The target is a YbaB/EbfC family DNA-binding protein from Mycobacteriales, possibly one domain of a longer protein: MTEPAHFAGAAVSRSGLISVETTETGLPLSISVDPSELGRDPEQLARDIVRLCRQAANRAKLMRRAALTEVGVGEDIMKRLGLPTADAVALQEAAEEDEIGYDPGSWLRTAYE
The starting binder is an antibody Fv, with VH and VL each numbered sequentially from its own first residue: VH: EVQLVESGGGLIQPGGSLRLSCAASGLTIQIYDMHWVRQAPGKGLEWVSVLQVLDSTYYADSVKGRFTISRNNSKNTLYLQMNSLRAEDTAIYYCARLQGVNSHSWGQGTLVTVSS VL: DIQMTQSPSSVSASVGDRVTITCRASQGIDNRLAWYQQKPGKAPQLLIYAASNLQSGVPPRFSGSGSGTDFTLTITSLQPEDFASYYCQQYYSRTSYTFGGGTKVEIK

The two are predicted to dock like this:
């Protein structure tokens, strides 16, 4: 029996033009970008890739959470390990989808207010 | 190489139940949205259901309340539990991943025939 | 649900012909539309995603256009291997992934 060293997660942009896979810390395992995205504003493309990597990392953390739940690890320990709940990840992803044209300053103010 | 292999199809009487399986290799189904799509003989494609990465499930109106999509992560297998089957459910059932750059995959399909 | 109306339902054509297939959504779906090809006895295969982007390995005689509600698949010089059924599919909704009714391209 071999336990994975890291859990992986994946995320895809709404258009399907950008796909990423990362570890739970956000380390990219793969990034796929359709050539049509190369005609976009580079800063917007970069922000989209960062957003997708964050989504993939959070989804990878949910994979670790699920594995720990199977062996009976309690919520207190999961919280100390920084593992988000599925509800928290879903809420964050919904907020990010509503912020098309995302600006980190504007997003940060909106998300915390 | 990604492979999706459906099984569990067959002949069933109206009102019966059947569980379809989709065994995946080369892809971890837990980290992607996974779909069932069906095609009645001589007809077009009809989307049936999705199981999203965050575990939300959605169904076409024609099957809602009768079909349940699920997965077993340790077996890397997607399921479709079909209850209260009717003649109009007769179709080839495909499991699929339907989104993303180089991320589309389809199984070969399994035939479900609902007939008295 | 978003309704996808595809036309024509069938077309008879000869090798070398230009074939145009249309797909109309009941509401705006931006560019979140895919086109699939299905040969008899086979599973569908992706041709085009995001309305106009060719999947890897798809010949350049295939092209897609449109955004919003009206979309078109064009085959600019039909080849023998292109006789198949074609389906559009919206993925704008994350809760429903409706297909068009299909277009069968037949040899004349």
Every structure and every effect on binding described here was computed from models, and none has been tested in the laboratory.

Trial 1 combined two VL mutations, N53->F/R94->D. N53, in CDR-L2, hydrogen-bonded to D34 and S36 of the target. R94, in CDR-L3, formed a salt bridge with target E97 but also sat near target R14, which carries the same positive charge. The pair was predicted to bind far more weakly, so the starting design stayed the best. The model gave no reliable placement for the variant, so its new contacts cannot be read. One possible factor is that D94 put a negative charge near E97 where there had been a salt bridge, but the trial cannot divide the blame between the two mutations.

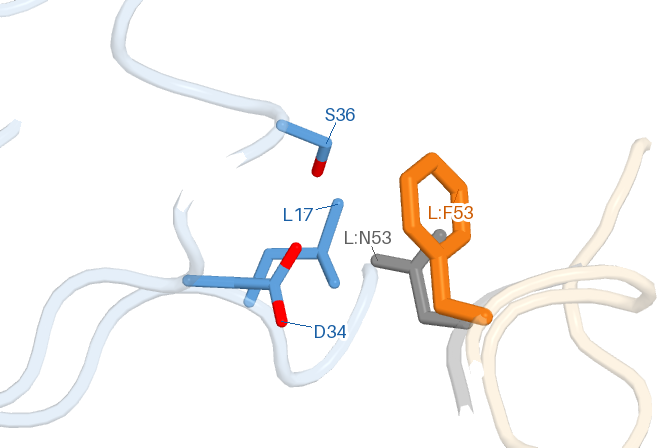
Close-up of VL N53->F with target residues L17, D34 and S36; the old side chain is gray, the new one orange and the target's residues blue. Each close-up shows one of several predicted models, with close polar atoms joined by dashes; a bond that most other predictions lack is treated as absent in the text.

Trial 2 paired VH I31->F with VL Y92->R. I31, in CDR-H1, packed against target G9, A10 and M63. Y92, in CDR-L3, used its backbone to hydrogen-bond to target R14. Predicted affinity decreased sharply, and the pair was dropped. Again the modelled pose was too uncertain to show what the new side chains touched. R92 may have brought an unwelcome positive charge close to R14, though the effect of F31 was not separated from it.

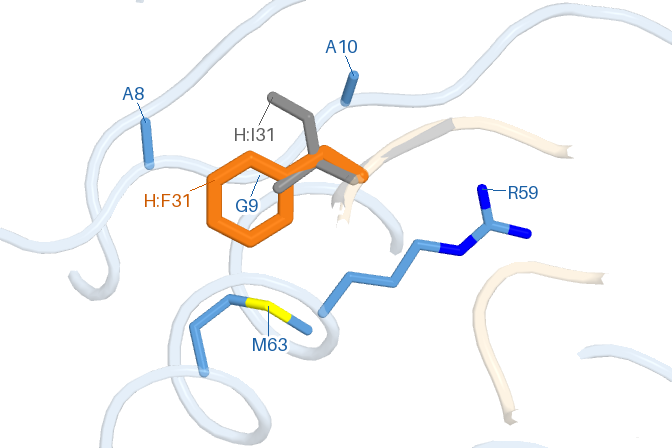
Close-up of VH I31->F, laid onto the earlier design's pose, with target residues A8, G9, A10, R59 and M63.

Trial 3 made a single mutation, VL R32->F. R32, in CDR-L1, packed on target R14 and hydrogen-bonded to its backbone, yet held a like charge close to it. The modelled interaction got stronger, and F32 was carried forward in the new best design. F32 packed on R14 and S15, and elsewhere VH T28 came to rest on M63. The likely reason is that a neutral aromatic ring kept the packing while removing the repulsion between two arginines.

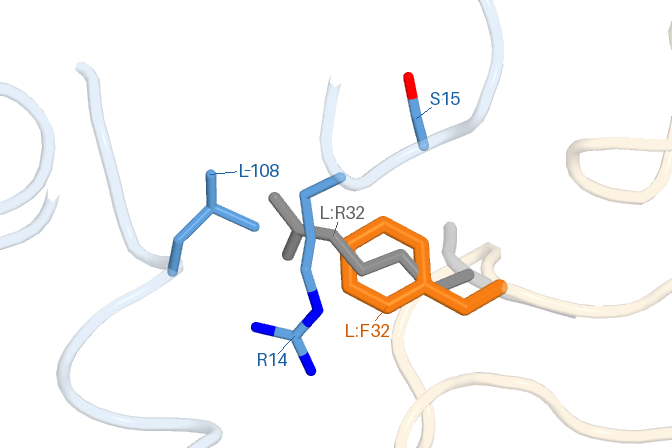
Close-up of VL R32->F with target residues R14, S15 and L108.

Trial 4 tested VH V101->I in CDR-H3. V101 packed on target L17 and S32, and its backbone hydrogen-bonded to S19. The mutation was predicted to be neutral, so V101 was kept. I101 still covered L17 and S32 and added V33 and D34, while the backbone hydrogen bond was now with G16 rather than S19. Both side chains are hydrophobic and similar in shape, which may be why the exchange mattered so little.

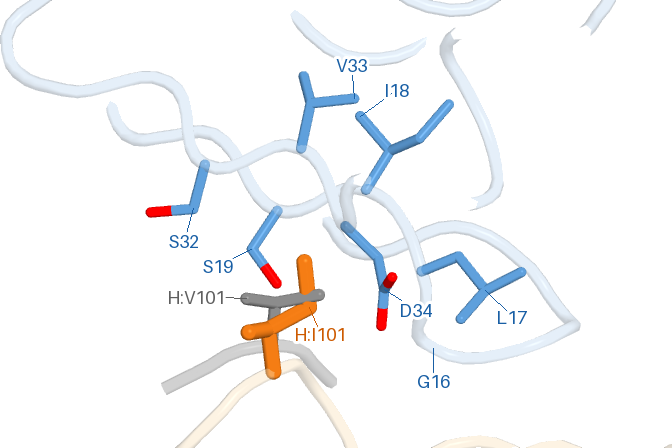
Close-up of VH V101->I with target residues G16, L17, I18, S19, S32, V33 and D34.

Trial 5 joined VH I31->H/Y32->F with VL Y91->D. I31 now packed on target A8, G9, A10 and M63. Its neighbor Y32 packed on A10 and hydrogen-bonded to E21. Y91, in CDR-L3, packed on S15 and hydrogen-bonded to its backbone. The trio was predicted to bind more weakly and was not kept. H31 held all of I31's packing and gained a hydrogen bond to the backbone of A8, whereas F32 touched V12 and lost the bond to E21, and D91 made only slight contact with R14. The binder also shifted in the model, costing contacts by VH T28, Q99 and V101. Losing Y91's hold on S15 may have contributed, but three mutations and a moved pose leave the cause open.

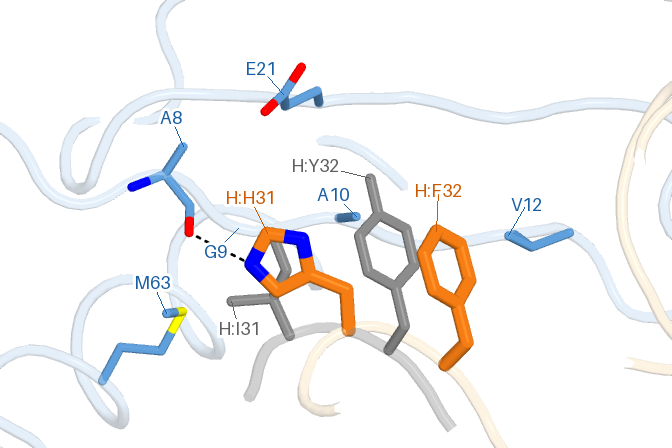
Close-up of VH I31->H/Y32->F with target residues A8, G9, A10, V12, E21 and M63.

Trial 6 changed VH Q30->T in CDR-H1, where Q30 packed on target M63. Predicted affinity was essentially unchanged, and Q30 stayed. T30 still packed on M63, which probably explains the result, even though T28 lost its contact with M63 and I31 its contact with A8.

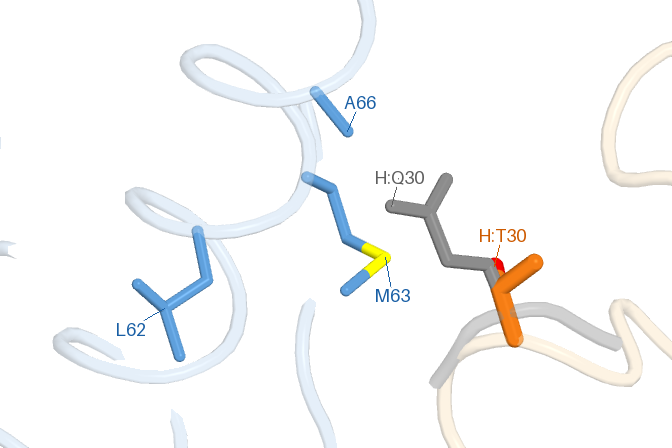
Close-up of VH Q30->T with target residues L62, M63 and A66.

Trial 7 tried VL F32->Y/Y91->R. F32 packed on target R14 and S15, and Y91 both packed on S15 and hydrogen-bonded to its backbone. The modelled interaction got weaker, and both original residues remained. Y32 kept F32's packing and even gained a hydrogen bond to target Y102, but R91 had no lasting contact with the target, and VH Q99 lost its packing on V12. The lost grip on S15 is a plausible reason, though not an isolated one.

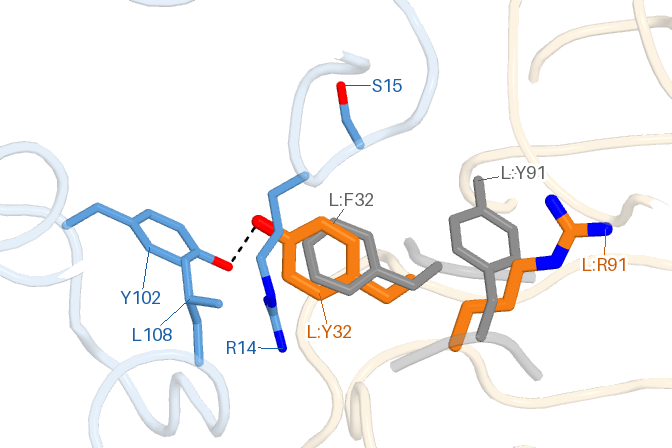
Close-up of VL F32->Y/Y91->R with target residues R14, S15, Y102 and L108.

Trial 8 combined VH I31->H/Q99->K. I31 packed on target A8, G9, A10 and M63, and Q99, in CDR-H3, packed on V12. The pair was predicted to bind much more tightly, and both mutations were carried forward. H31 hydrogen-bonded to the backbone of A8 and still packed on A8, A10 and M63. K99 reached V12, R14 and G16 and hydrogen-bonded to the backbone of R14. Some packing by VH T28 and by VL A50 and N53 disappeared, while VH Y32 and VL Y92 gained some. The two new hydrogen bonds probably helped, but the trial does not show which mutation mattered more.

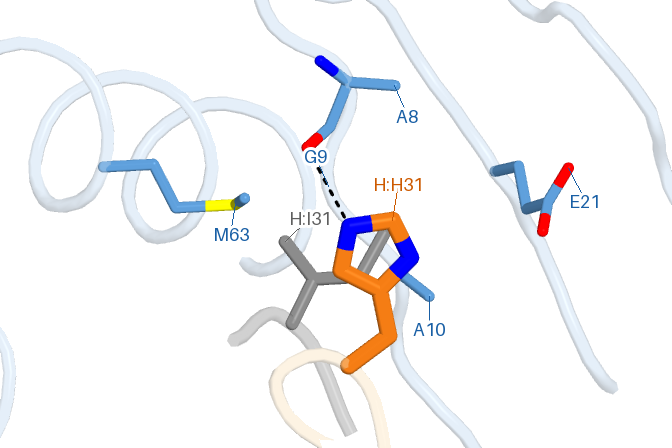
Close-up of VH I31->H with target residues A8, G9, A10, E21 and M63.

Trial 9 returned to CDR-L2 with VL N53->R alone. N53 was hydrogen-bonded to target D34 and S36. The change made no real difference to predicted affinity, and N53 was retained. R53 lost both hydrogen bonds and packed on S36 instead. Its positive charge near D34 may have made up for the loss.

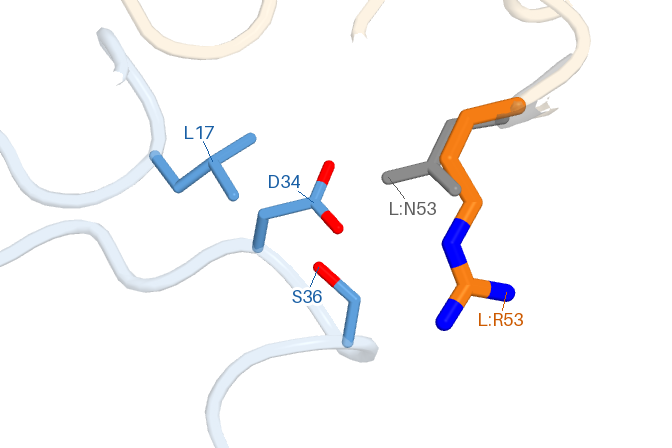
Close-up of VL N53->R with target residues L17, D34 and S36.

Trial 10 made one mutation in CDR-H2, VH L54->W. L54 packed on target V89, A90 and E93. Alone, this change was predicted to be strongly deleterious, so L54 stayed. W54 touched R59, A90 and E93 but no longer V89. The bulky ring probably fits this spot less well than leucine does.

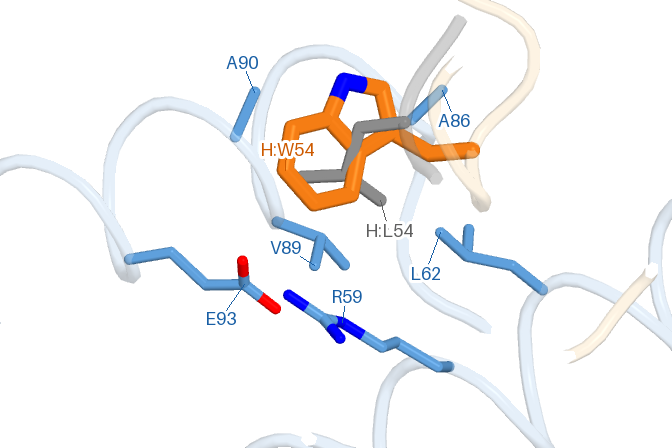
Close-up of VH L54->W with target residues R59, L62, A86, V89, A90 and E93.

Trial 11 made three VH mutations, H31->I/K99->Q/N102->P, the first two restoring starting residues. H31 and K99 hydrogen-bonded to the backbones of target A8 and R14 and packed around them, while N102, in CDR-H3, had no steady contact. Predicted affinity fell steeply, and the trio was rejected. I31 packed only on A10 and M63, Q99 just grazed R14, and P102 touched nothing lasting. The pose moved as well: VL A50 and Y91 gained contacts, while VH Y32 and V101 and VL Y92 lost some. Losing both side-chain hydrogen bonds is a likely cause, although proline's own effect remains unknown.

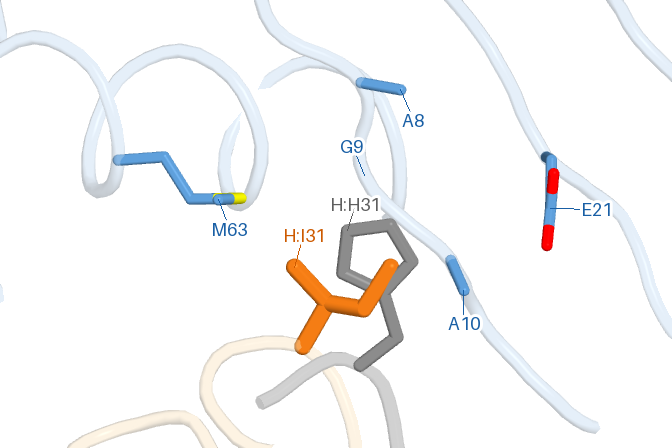
Close-up of VH H31->I with target residues A8, G9, A10, E21 and M63.

Trial 12 rewrote three neighbors in CDR-H1, VH Q30->Y/H31->M/Y32->H. Q30 packed on target M63; H31 hydrogen-bonded to the backbone of A8 and packed on A8, A10 and M63; Y32 packed on A10 and V12 and hydrogen-bonded to E21. The trio was predicted to be beneficial, and all three mutations entered the new best design. Y30 kept M63 and hydrogen-bonded to the backbone of A8, M31 packed on A8, G9, A10 and E21, and H32 was left with only a light touch on A10. Y30 seems to have taken over H31's hydrogen bond, freeing position 31 for a purely packing role, but no single mutation can claim the gain.

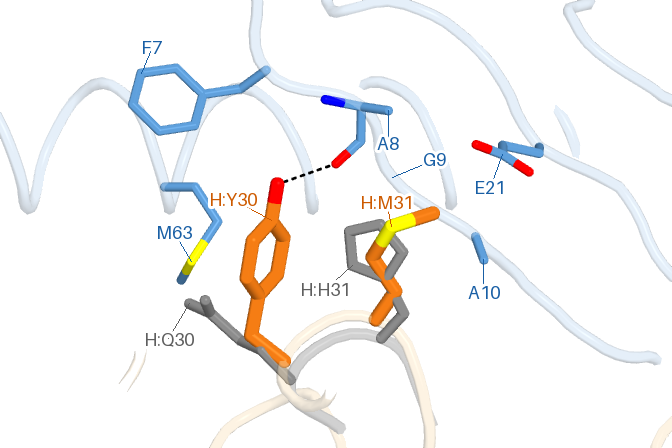
Close-up of VH H31->M/Q30->Y with target residues F7, A8, G9, A10, E21 and M63.

Trial 13 changed three VL residues, Y49->E/Y92->F/R94->G. Y49, a framework residue, packed on target L17 and D34 and hydrogen-bonded to D34. Y92 packed on R14 and hydrogen-bonded to it through its backbone, and R94 lay near R14 with a like charge. The combination was predicted to bind more weakly, so none was kept. E49 packed only on G16, F92 preserved both of Y92's contacts, and G94 made none that lasted. VL A50, N53 and Y91 gained contacts without rescuing the design. Placing a negative E49 near the negative D34 may have hurt, but its share was not isolated.

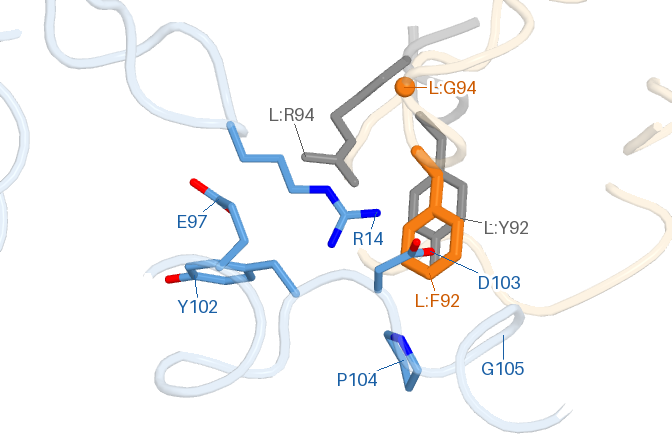
Close-up of VL Y92->F/R94->G with target residues R14, E97, Y102, D103, P104 and G105.

Trial 14 joined VH L54->Q/V101->Q with VL F32->H. L54 packed on target V89 and A90. V101 packed on L17, I18, S19 and S32, with a backbone hydrogen bond to S19, and F32 packed on R14 and S15. The modelled interaction became much weaker, and the trio was discarded. Q54 and H32 kept the listed packing of the residues they replaced, but Q101 scarcely met G16 and S19. The hydrogen bonds from Y30 to A8 and from K99 to R14 also vanished, despite gains by VL A50 and Y91. A polar side chain in V101's hydrophobic setting is the likeliest problem, with the other two changes not cleared.

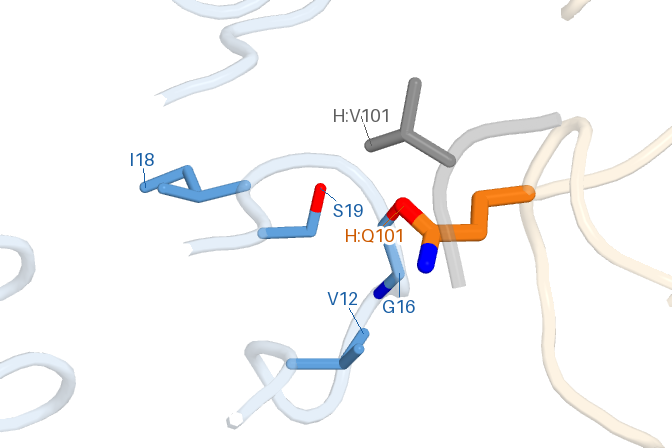
Close-up of VH V101->Q, with the old binder laid onto the new pose, and target residues V12, G16, I18 and S19.

Trial 15 combined VH Y30->R/L54->I with VL Y92->F. Y30 packed on target M63 and hydrogen-bonded to the backbone of A8, L54 packed on V89 and A90, and Y92 packed on R14 and hydrogen-bonded to it through its backbone. Predicted affinity decreased, and the previous residues stayed. R30 kept M63 but lost the bond to A8, I54 kept A90 but lost V89, and F92 held both earlier contacts. The missing hydrogen bond to A8 may explain part of the drop, though the mutations were not tested apart.

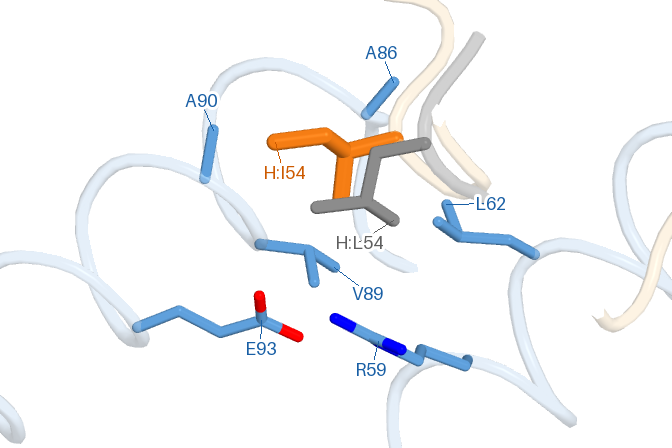
Close-up of VH L54->I with target residues R59, L62, A86, V89, A90 and E93.

The overall best was therefore the design from trial 12, predicted to bind much more tightly than the start. It carries VH Q30->Y/I31->M/Y32->H/Q99->K and VL R32->F: VH: EVQLVESGGGLIQPGGSLRLSCAASGLTIYMHDMHWVRQAPGKGLEWVSVLQVLDSTYYADSVKGRFTISRNNSKNTLYLQMNSLRAEDTAIYYCARLKGVNSHSWGQGTLVTVSS VL: DIQMTQSPSSVSASVGDRVTITCRASQGIDNFLAWYQQKPGKAPQLLIYAASNLQSGVPPRFSGSGSGTDFTLTITSLQPEDFASYYCQQYYSRTSYTFGGGTKVEIK

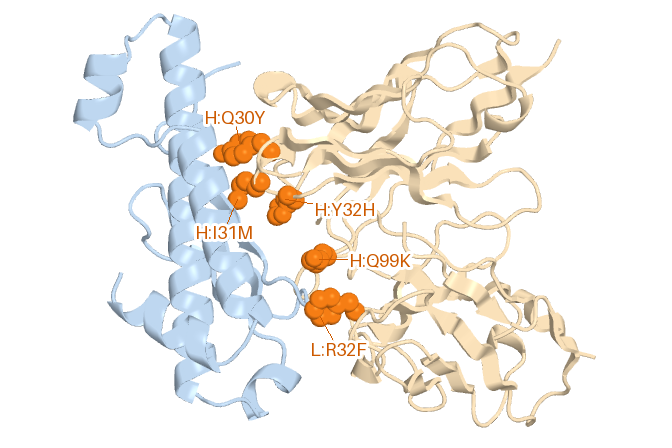
The whole final complex, with the target pale blue, the binder pale orange and the side chains that differ from the start shown as orange spheres.

For this target, the predictions favor a CDR-H1 that packs on A8, G9, A10 and M63 and hydrogen-bonds to the backbone of A8. Y30 with M31 does this in the final design, and H31 supplied the bond earlier. At VH 99 they favor a long side chain such as lysine that can reach the backbone of R14, though K99 was only ever tested alongside other changes. VH 101 suits a small or medium hydrophobic residue, since valine and isoleucine scored alike and glutamine appeared only in a much weaker trio. VH 54 is best left as leucine: tryptophan alone was strongly unfavorable, and isoleucine and glutamine occurred only in losing combinations.

On the light chain, the clearest single lesson is at VL 32, where uncharged, aromatic phenylalanine is favored over arginine beside R14. Y49, which packs on L17 and hydrogen-bonds to D34, is worth keeping, and an acidic residue there looks risky. VL 53 is more forgiving, as arginine did as well as asparagine. Changes at VL 91, 92 and 94 appeared only in weaker combinations, so caution is sensible there, but the individual effects remain unresolved.